# Substitutions in a helical minibinder against cytokinin riboside 5'-monophosphate phosphoribohydrolase

This site on cytokinin riboside 5'-monophosphate phosphoribohydrolase from Actinomycetota poses a mixed chemical problem. Its helices present aromatic and aliphatic side chains beside a cluster of acids and bases, so a binder must cover greasy surface while accommodating charges of both signs. All structures and binding outcomes here are computed by a model, not measured.

Target: MRIAVYCSASSSIDQKYLDLAFDIGVAIANVGADLVWGGGQISMMGAAAKGARERGAKTFGVIPEKLVTVEFEDPEATEMFIVSNMRTRKAKIEELADAFIMLPGGIGTLEEFFEIWVGRKLGYHSKPVVVCDPYGTFALLRSALDYLSDEEFIGANPNELVAWCSDIPSTILACTK

Starting binder: NNELEEIDEKIRRVAEKIAEMMEKLYEMEEEIEEAMEEGEDEEAEELEEEYEAAMRSFIELIEIFVKLFEEKQRLEQQ

Structure prediction before any mutation:
């Protein structure tokens, strides 16, 4: 079983998010799963890969050619897939993984959330998509999306197409059910 | 009060724009997938560039909306 992690590559991120990424990597390994991720060593990406590897999980990276030097491609990956662009990165990650975890982070994580959500809305796959938000980082976003749905501005509420979890054990359970 | 009415009007305008952008993103994603399935690589590439720009604009609208929503909650507690 392979679980993908979407997280921030930002060099300026609170330590608690780095710790969360590391602990998610550990938890993936502890249930006998392997990690799929963006293939980089920076920030939360590096922390998730380190946590998984330290507990014996295989790590499968997917990195666009243009980002190899920017994200510092991880030479310790079990396998690294170098792809042509961000869309092929997304497609390859979706091919490799059986479940997806979104962690809180910078603007790129928010963009990834909506891209994954659009794919679920259009019915591209039925694999579990789980947001792990122990700090309530997405609380205002969730309330805003609920408002849009409740007031009938939008037909489908993005909050309902993913599983929302506030801790690591429930996140892993939602991925493996 | 007048501040709550003004913020509600801004919220409605931004909410409508968000809904329009969501529909546009769905349409663009379907168009990209169709172009790729038909081997129309140049069209798919152009659509991908437009999609990325639309997504960035959409995220900016979401951030604006969240701030307006938060400000409305603050005003309601005065």
């Amino acid at each position: 079983m392979r679980i993908a992690v979407y997280c921030s590559a930002s060099s300026s991120i609170d330590q608690k998010y780095l710790d969360l990424a590391f602990d998610i990597g550990v938890a993936i390994a502890n249930v006998g799963a392997d990690l799929v991720w963006g293939g980089g060593q920076i920030s939360m990406m590096g922390a998730a890969a380190k946590g998984a590897r330290e507990r014996g999980a295989k790590t499968f990276g997917v990195i666009p050619e243009k980002l190899v030097t920017v994200e510092f491609e991880d030479p310790e990956a079990t396998e690294m897939f170098i792809v042509s662009n961000m869309r092929t990165r997304k497609a390859k990650i979706e091919e490799l993984a059986d479940a997806f975890i979104m962690l809180p982070g910078g603007i790129g994580t928010l963009e990834e959330f909506f891209e994954i959500w659009v794919g679920r809305k259009l019915g591209y796959h039925s694999k579990p998509v789980v947001v792990c938000d122990p700090y309530g980082t997405f609380a205002l976003l969730r309330s805003a999306l609920d408002y849009l749905s409740d007031e009938e501005f939008i037909g489908a509420n993005p909050n309902e197409l993913v599983a929302w979890c506030s801790d690591i054990p429930s996140t892993i359970l939602a991925c493996t059910k | 009060n007048n501040e709550l009415e003004e913020i509600d009007e801004k919220i409605r305008r931004v909410a409508e724009k968000i809904a329009e952008m969501m529909e546009k993103l769905y349409e663009m994603e379907e168009e990209i997938e169709e172009a790729m399935e038909e081997g129309e690589d140049e069209e798919a590439e152009e659509l991908e560039e437009e999609y990325e720009a639309a997504m960035r604009s959409f995220i900016e609208l979401i951030e604006i909306f969240v701030k307006l929503f938060e400000e409305k909650q603050r005003l309601e507690q005065q």

The binder has 78 residues, so every higher number below belongs to the target. Binder positions 11 to 36 lie on helix 1, and 45 to 72 on helix 2. Each candidate is made from the template, the best design so far, and replaces it only by coming out ahead.

## E48D

Binder Glu48 lies against target Arg87 and forms a salt bridge with it. The candidate comes out ahead in the prediction and becomes the template. The shorter Asp48 keeps the bridge, binder Glu33 gains its own to Arg87, and Glu52 now sits near the like-charged Glu111 and Glu115. These mixed changes leave the cause unclear.

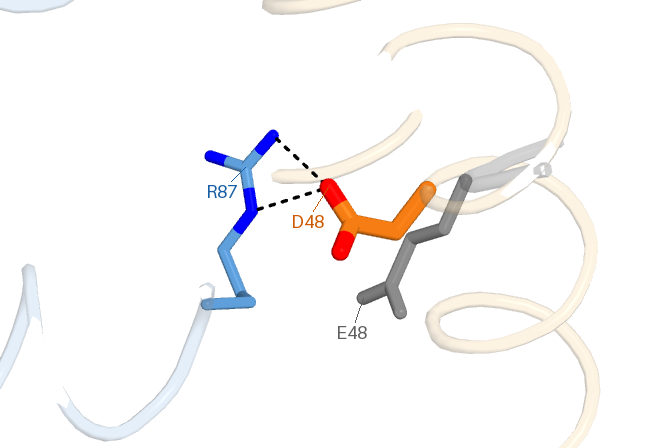
E48D beside target Arg87, with the old side chain gray, the new one orange and the target blue. Dashes in these pictures mark polar contacts in a single prediction; only those that persist from model to model count as bonds in the text.

## E33A

Binder Glu33 pairs with Arg87 and rests on Tyr124. Predicted binding is essentially unchanged, and the template stays. Alanine only grazes Tyr124, which suggests that the lost bridge contributes little.

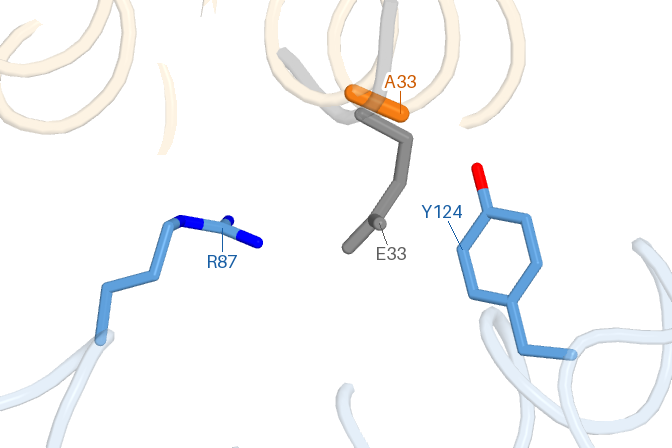
E33A with target Arg87 and Tyr124.

## A15I, L25F, E29V and F69L

On helix 1, Ala15 meets Phe153, Leu25 brushes Val118, and Glu29 bridges to Arg87 and Lys90 while touching Val118, Leu122 and Tyr124. On helix 2, Phe69 covers Ser143, Ala144 and Tyr147. The candidate falls far behind in the prediction. The model cannot place it reliably; lost charge pairing and added bulk are both plausible causes.

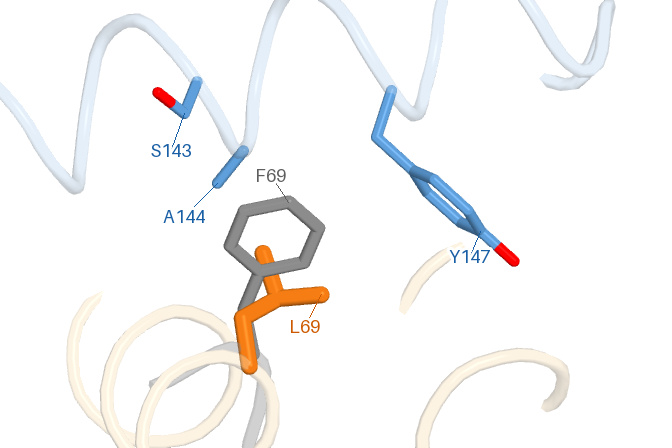
F69L overlaid on the template's pose, with target Ser143, Ala144 and Tyr147.

## M55Y and F65L

Binder Met55 lies across Glu111, Phe114 and Glu115, and Phe65 against Ala144, Tyr147 and Leu148. By the model, this candidate is much less likely to bind. No dependable arrangement emerges. Tyrosine may crowd its site, or leucine may underfill the other.

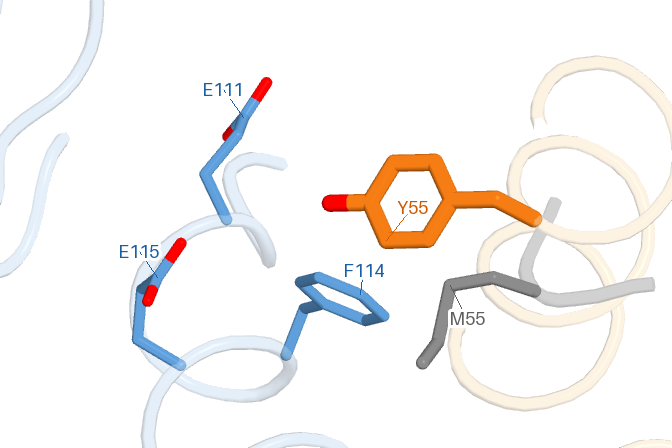
M55Y with target Glu111, Phe114 and Glu115.

## M55V and F69L

These substitutions shrink Met55, over target Phe114, and Phe69, over Tyr147. Predicted binding is sharply reduced. Val55 keeps methionine's neighbors and Leu69 retains only Tyr147. Binder Ile59 and Ile62 lose Phe114, although Leu25 gains it. A short, β-branched valine may disturb the packing here, but its effect is not isolated.

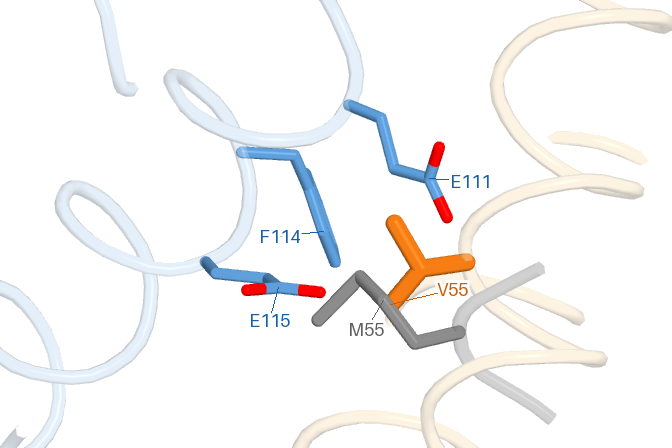
M55V with target Glu111, Phe114 and Glu115.

## F58N and I62F

Binder Phe58 and Ile62 both press against Phe114. The pair of substitutions is predicted to weaken binding. Phe62 reaches Phe114, Leu141, Leu145 and Leu148, while Asn58 hardly meets Phe114 and helix 1 contacts rearrange. The new ring apparently cannot make up for a polar residue in place of the old one.

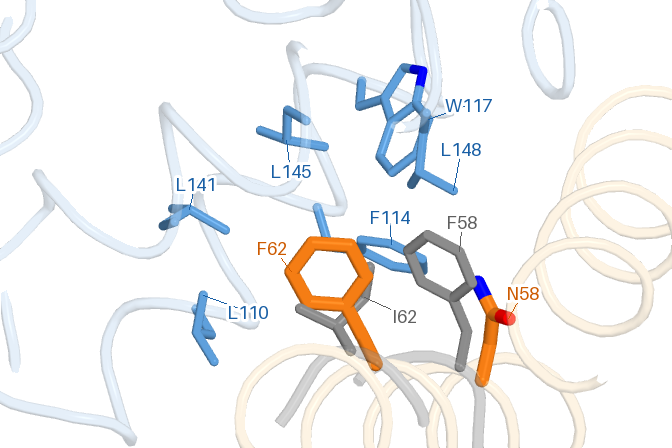
I62F and F58N amid target Phe114, Leu141, Leu145 and Leu148.

## E45Q and E63I

Binder Glu45 skims Asn85, and Glu63 skims Leu110. The prediction hardly moves, so neither substitution is kept. Gln45 has no lasting partner and Ile63 only brushes Ile107, probably too lightly to matter.

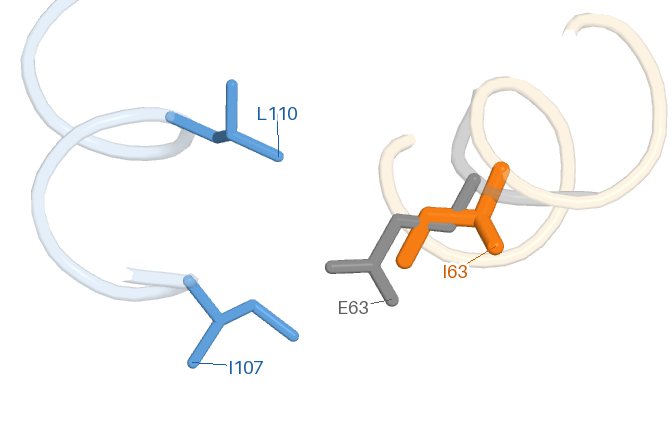
E63I with target Ile107 and Leu110.

## L25E and D48A

Binder Leu25 sits at the edge of Val118, and Asp48 pairs with Arg87. This candidate comes out far behind in the prediction, with no trustworthy placement. Alanine cannot form the salt bridge, and Glu25 puts charge near nonpolar surface; either could be responsible.

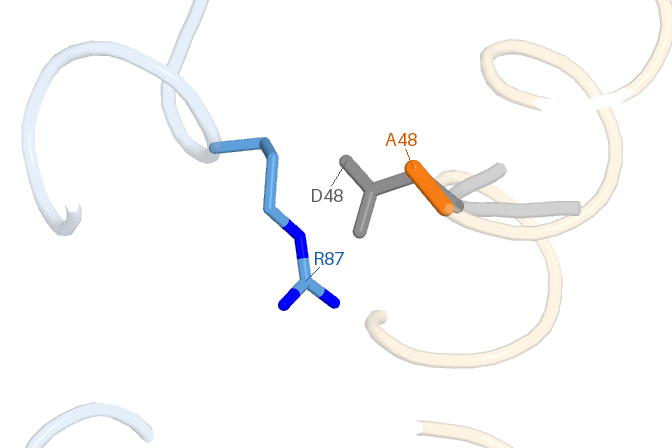
D48A overlaid on the template's pose, with target Arg87.

## A19G and F69L

Binder Ala19 lightly contacts Phe153 and Ile154, and Phe69 spans Ser143, Ala144 and Tyr147. Predicted binding stays level, and the template stands. Gly19 remains marginal, while Leu69 holds Ala144 and Tyr147. Leucine thus seems tolerable here, which points to its companion substitutions as the source of the earlier losses.

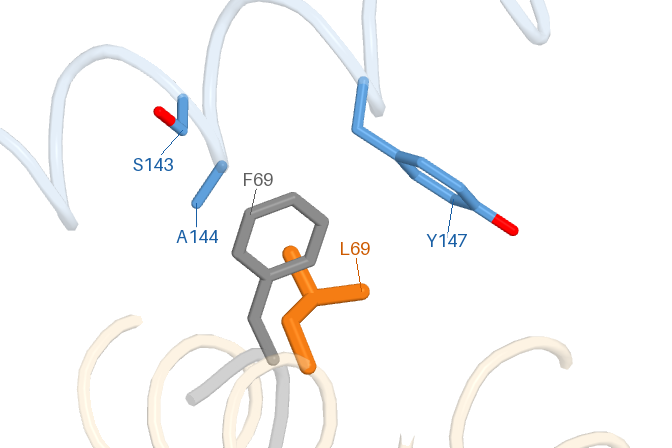
F69L with target Ser143, Ala144 and Tyr147.

## E30I and E33R

Binder Glu30 rests on Leu122, while Glu33 contacts Arg87 and Tyr124. Predicted binding improves, and both substitutions enter the template. Ile30 only grazes Leu122 and Tyr124. Arg33 keeps Tyr124 and bridges to Glu94, despite lying near Arg87, and binder Asp48 and Glu52 gain bridges to Lys90. Better charge pairing is a likely reason, though neither substitution is tested alone.

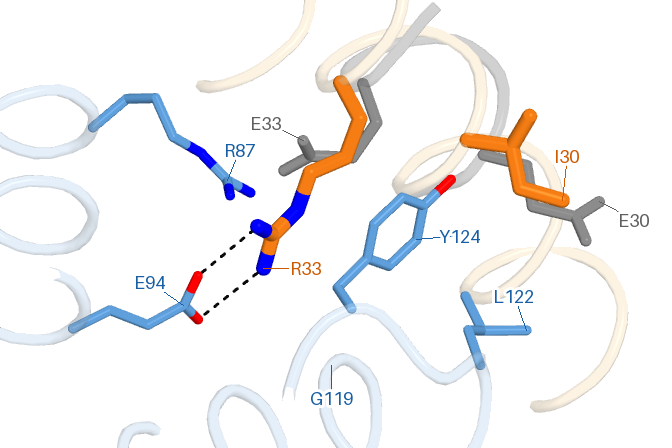
E33R and E30I with target Arg87, Glu94, Leu122 and Tyr124.

## M22L, R33W, F69Q and K72W

Binder Met22 contacts Trp117 and Ile154, and Arg33 pairs with Glu94. Phe69 covers Leu140, Ser143, Ala144 and Tyr147, the last also brushed by Lys72. The model finds binding much less likely. The binder shifts: Leu22 trades Trp117 for Phe114, Trp33 keeps only Tyr124, Gln69 scarcely reaches Tyr147, and Trp72 finds no stable partner. Lost packing and lost salt bridges probably both contribute.

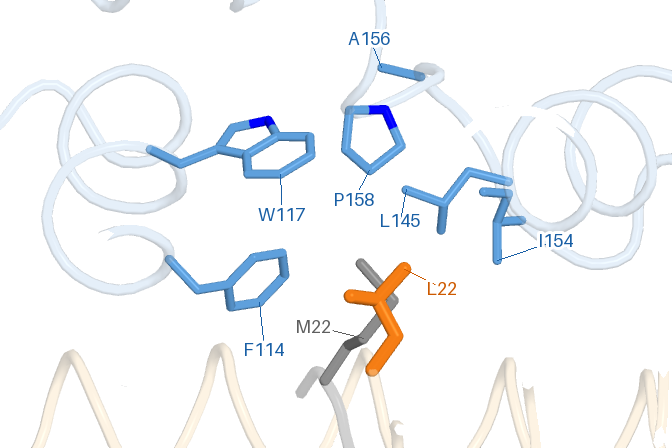
M22L with target Phe114, Trp117 and Ile154.

## Y26E and I32V

Binder Tyr26 lies among Trp117, Val118, Lys121 and Leu122, and Ile32 leans on Arg87. Predicted binding is reduced. Val32 keeps its contact, while Glu26 bridges to Lys121 but gives up Trp117 and Val118. An ion pair seems a poor exchange for the ring's broad coverage.

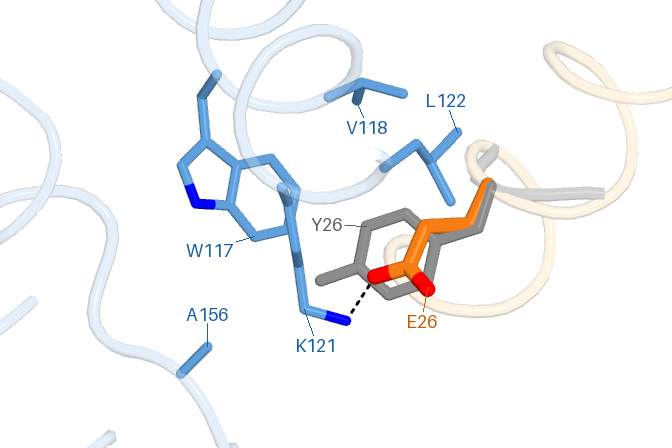
Y26E with target Trp117, Val118, Lys121 and Leu122.

## A19V and F69Y

Binder Ala19 just reaches the loop bearing Phe153 and Ile154, and Phe69 lies along the helix from Leu140 to Tyr147. Together the substitutions are predicted to weaken binding greatly. Val19 meets the loop more fully, but Tyr69 loses Leu140 and Ala144, and binder Val66 and Glu70 lose Leu141 and Leu140, respectively. Either enlargement might wedge the surfaces apart.

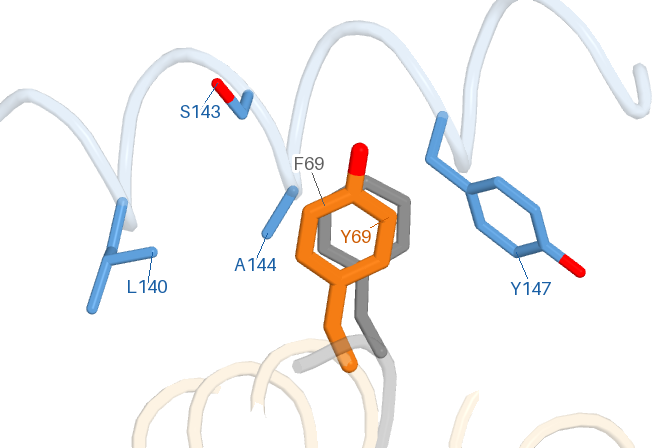
F69Y with target Leu140, Ser143, Ala144 and Tyr147.

## I30L and F65Y

Binder Ile30 skirts Leu122 and Tyr124, while Phe65 sits against Ala144, Tyr147 and Leu148. The prediction puts this candidate far behind. Leu30 settles on Leu122, but Tyr65 retains only Ala144. The added hydroxyl may fit poorly in this largely nonpolar spot.

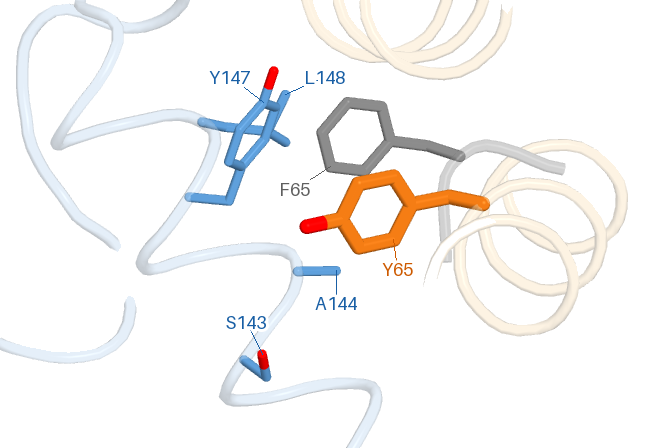
F65Y with target Ala144, Tyr147 and Leu148.

## R12Y and F58H

Binder Arg12 lies on Phe153, and Phe58 on Phe114. Predicted binding drops steeply, and the modelled complex is too uncertain to read. Histidine, like asparagine earlier, may be too polar for position 58, although Tyr12 could share the blame.

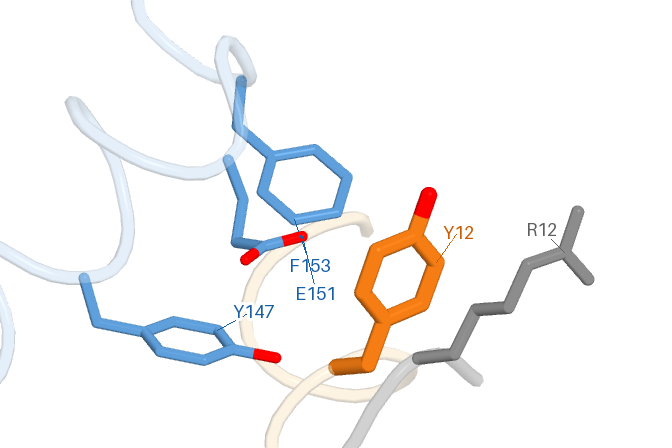
R12Y with target Tyr147, Glu151 and Phe153.

## I18L, Y26R, F65Y and E70D

Binder Ile18 and Phe65 share Leu148, Tyr26 covers the Trp117 patch, and Glu70 touches Leu140. This candidate is far less likely to bind, by the model, which settles on no reliable placement. Changes at 26 and 65 also appear in earlier losses, making them the leading suspects.

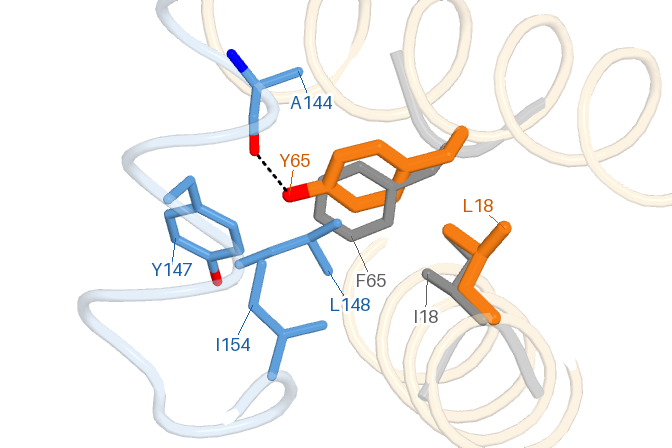
F65Y and I18L with target Ala144, Tyr147, Leu148 and Ile154.

## Y26E, R33M, F65L and F69L

Binder Tyr26 rests by Trp117, Arg33 bridges to Glu94, and Phe65 and Phe69 share Tyr147. Predicted binding is greatly reduced. Glu26 holds only Lys121, Met33 only Tyr124 and Leu69 only Tyr147, while Leu65 keeps its neighbors. Binder Asp48 and Glu52 also lose their bridges to Lys90. Thinner packing and poorer charge pairing probably add up.

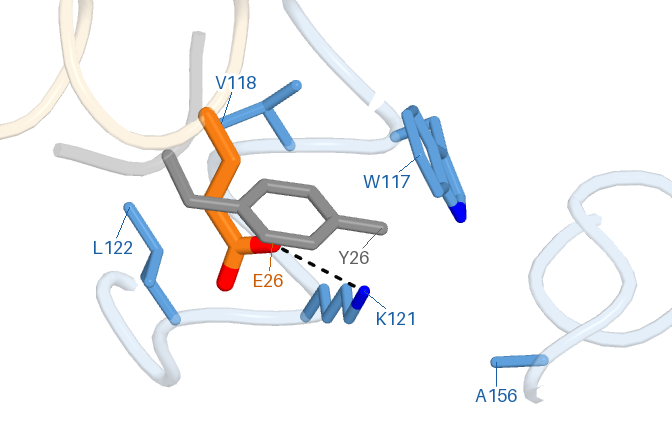
Y26E beside target Trp117, Val118, Lys121 and Leu122.

## E16K, E52R, I59V and E63L

Binder Glu16 has no consistent partner, and Glu52 bridges to Lys90 but sits near Glu111 and Glu115. Ile59 contacts Leu110, Glu111 and Phe114, and Glu63 grazes Ile107. The substitutions are predicted to strengthen binding, and all are kept.

Lys16 now lies on Phe153. Arg52 pairs with Glu115 and rests against Met86, hydrogen-bonding to its backbone, while binder Arg56 gains a bridge to Glu111. Val59 exchanges Phe114 for Ile107, and Leu63 covers Ile107 and Leu110. Turning repulsion into attraction and extending nonpolar cover could both help, but their shares cannot be separated.

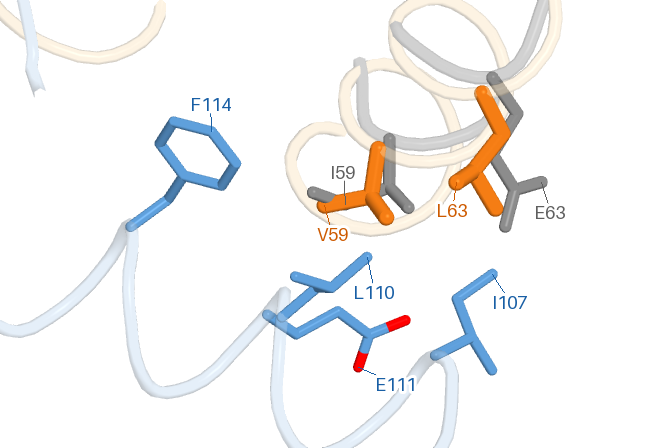
I59V and E63L with target Ile107, Leu110, Glu111 and Phe114.

## E48D, E30I, E33R, E16K, E52R, I59V and E63L combined

The best design carries these substitutions. It comes out far ahead of the start in the prediction, with a confidently modelled interface.

Final binder: NNELEEIDEKIRRVAKKIAEMMEKLYEMEIEIREAMEEGEDEEAEELDEEYRAAMRSFVELILIFVKLFEEKQRLEQQ

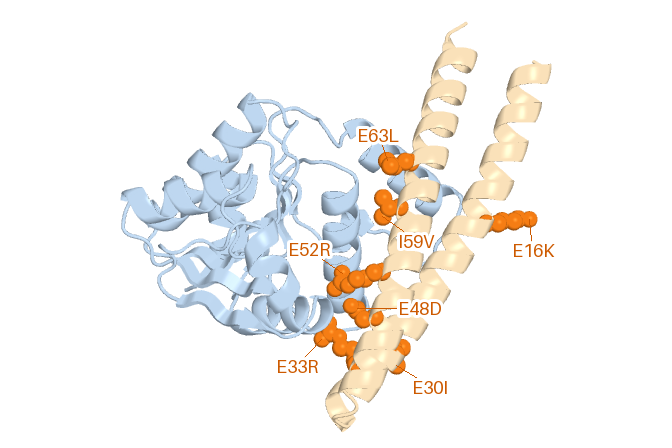
The final complex, with the target pale blue, the binder pale orange and side chains that differ from the start as orange spheres.

## What this target wants

The predictions favor a nonpolar core on the binder: Met22 and Tyr26 at target Trp117, flexible Met55 and aromatic Phe58 at Phe114, and Phe65 at Ala144, Tyr147 and Leu148. Position 69 appears to accept phenylalanine or leucine, and aliphatic residues at 59 and 63 suit Ile107 and Leu110.

Around that core, they favor locally matched charges: acids at binder positions 29 and 48 facing Arg87, with aspartate preferred at 48, and arginines at 33, 52 and 56 facing Glu94, Glu115 and Glu111, respectively.

They argue against charged replacements for Tyr26, polar ones for Phe58, valine or tyrosine at 55, tyrosine or leucine at 65, and tyrosine or glutamine at 69. Enlarging Ala15 or Ala19 also looks risky. These cautions are inferences, since each comes from substitutions made in combination.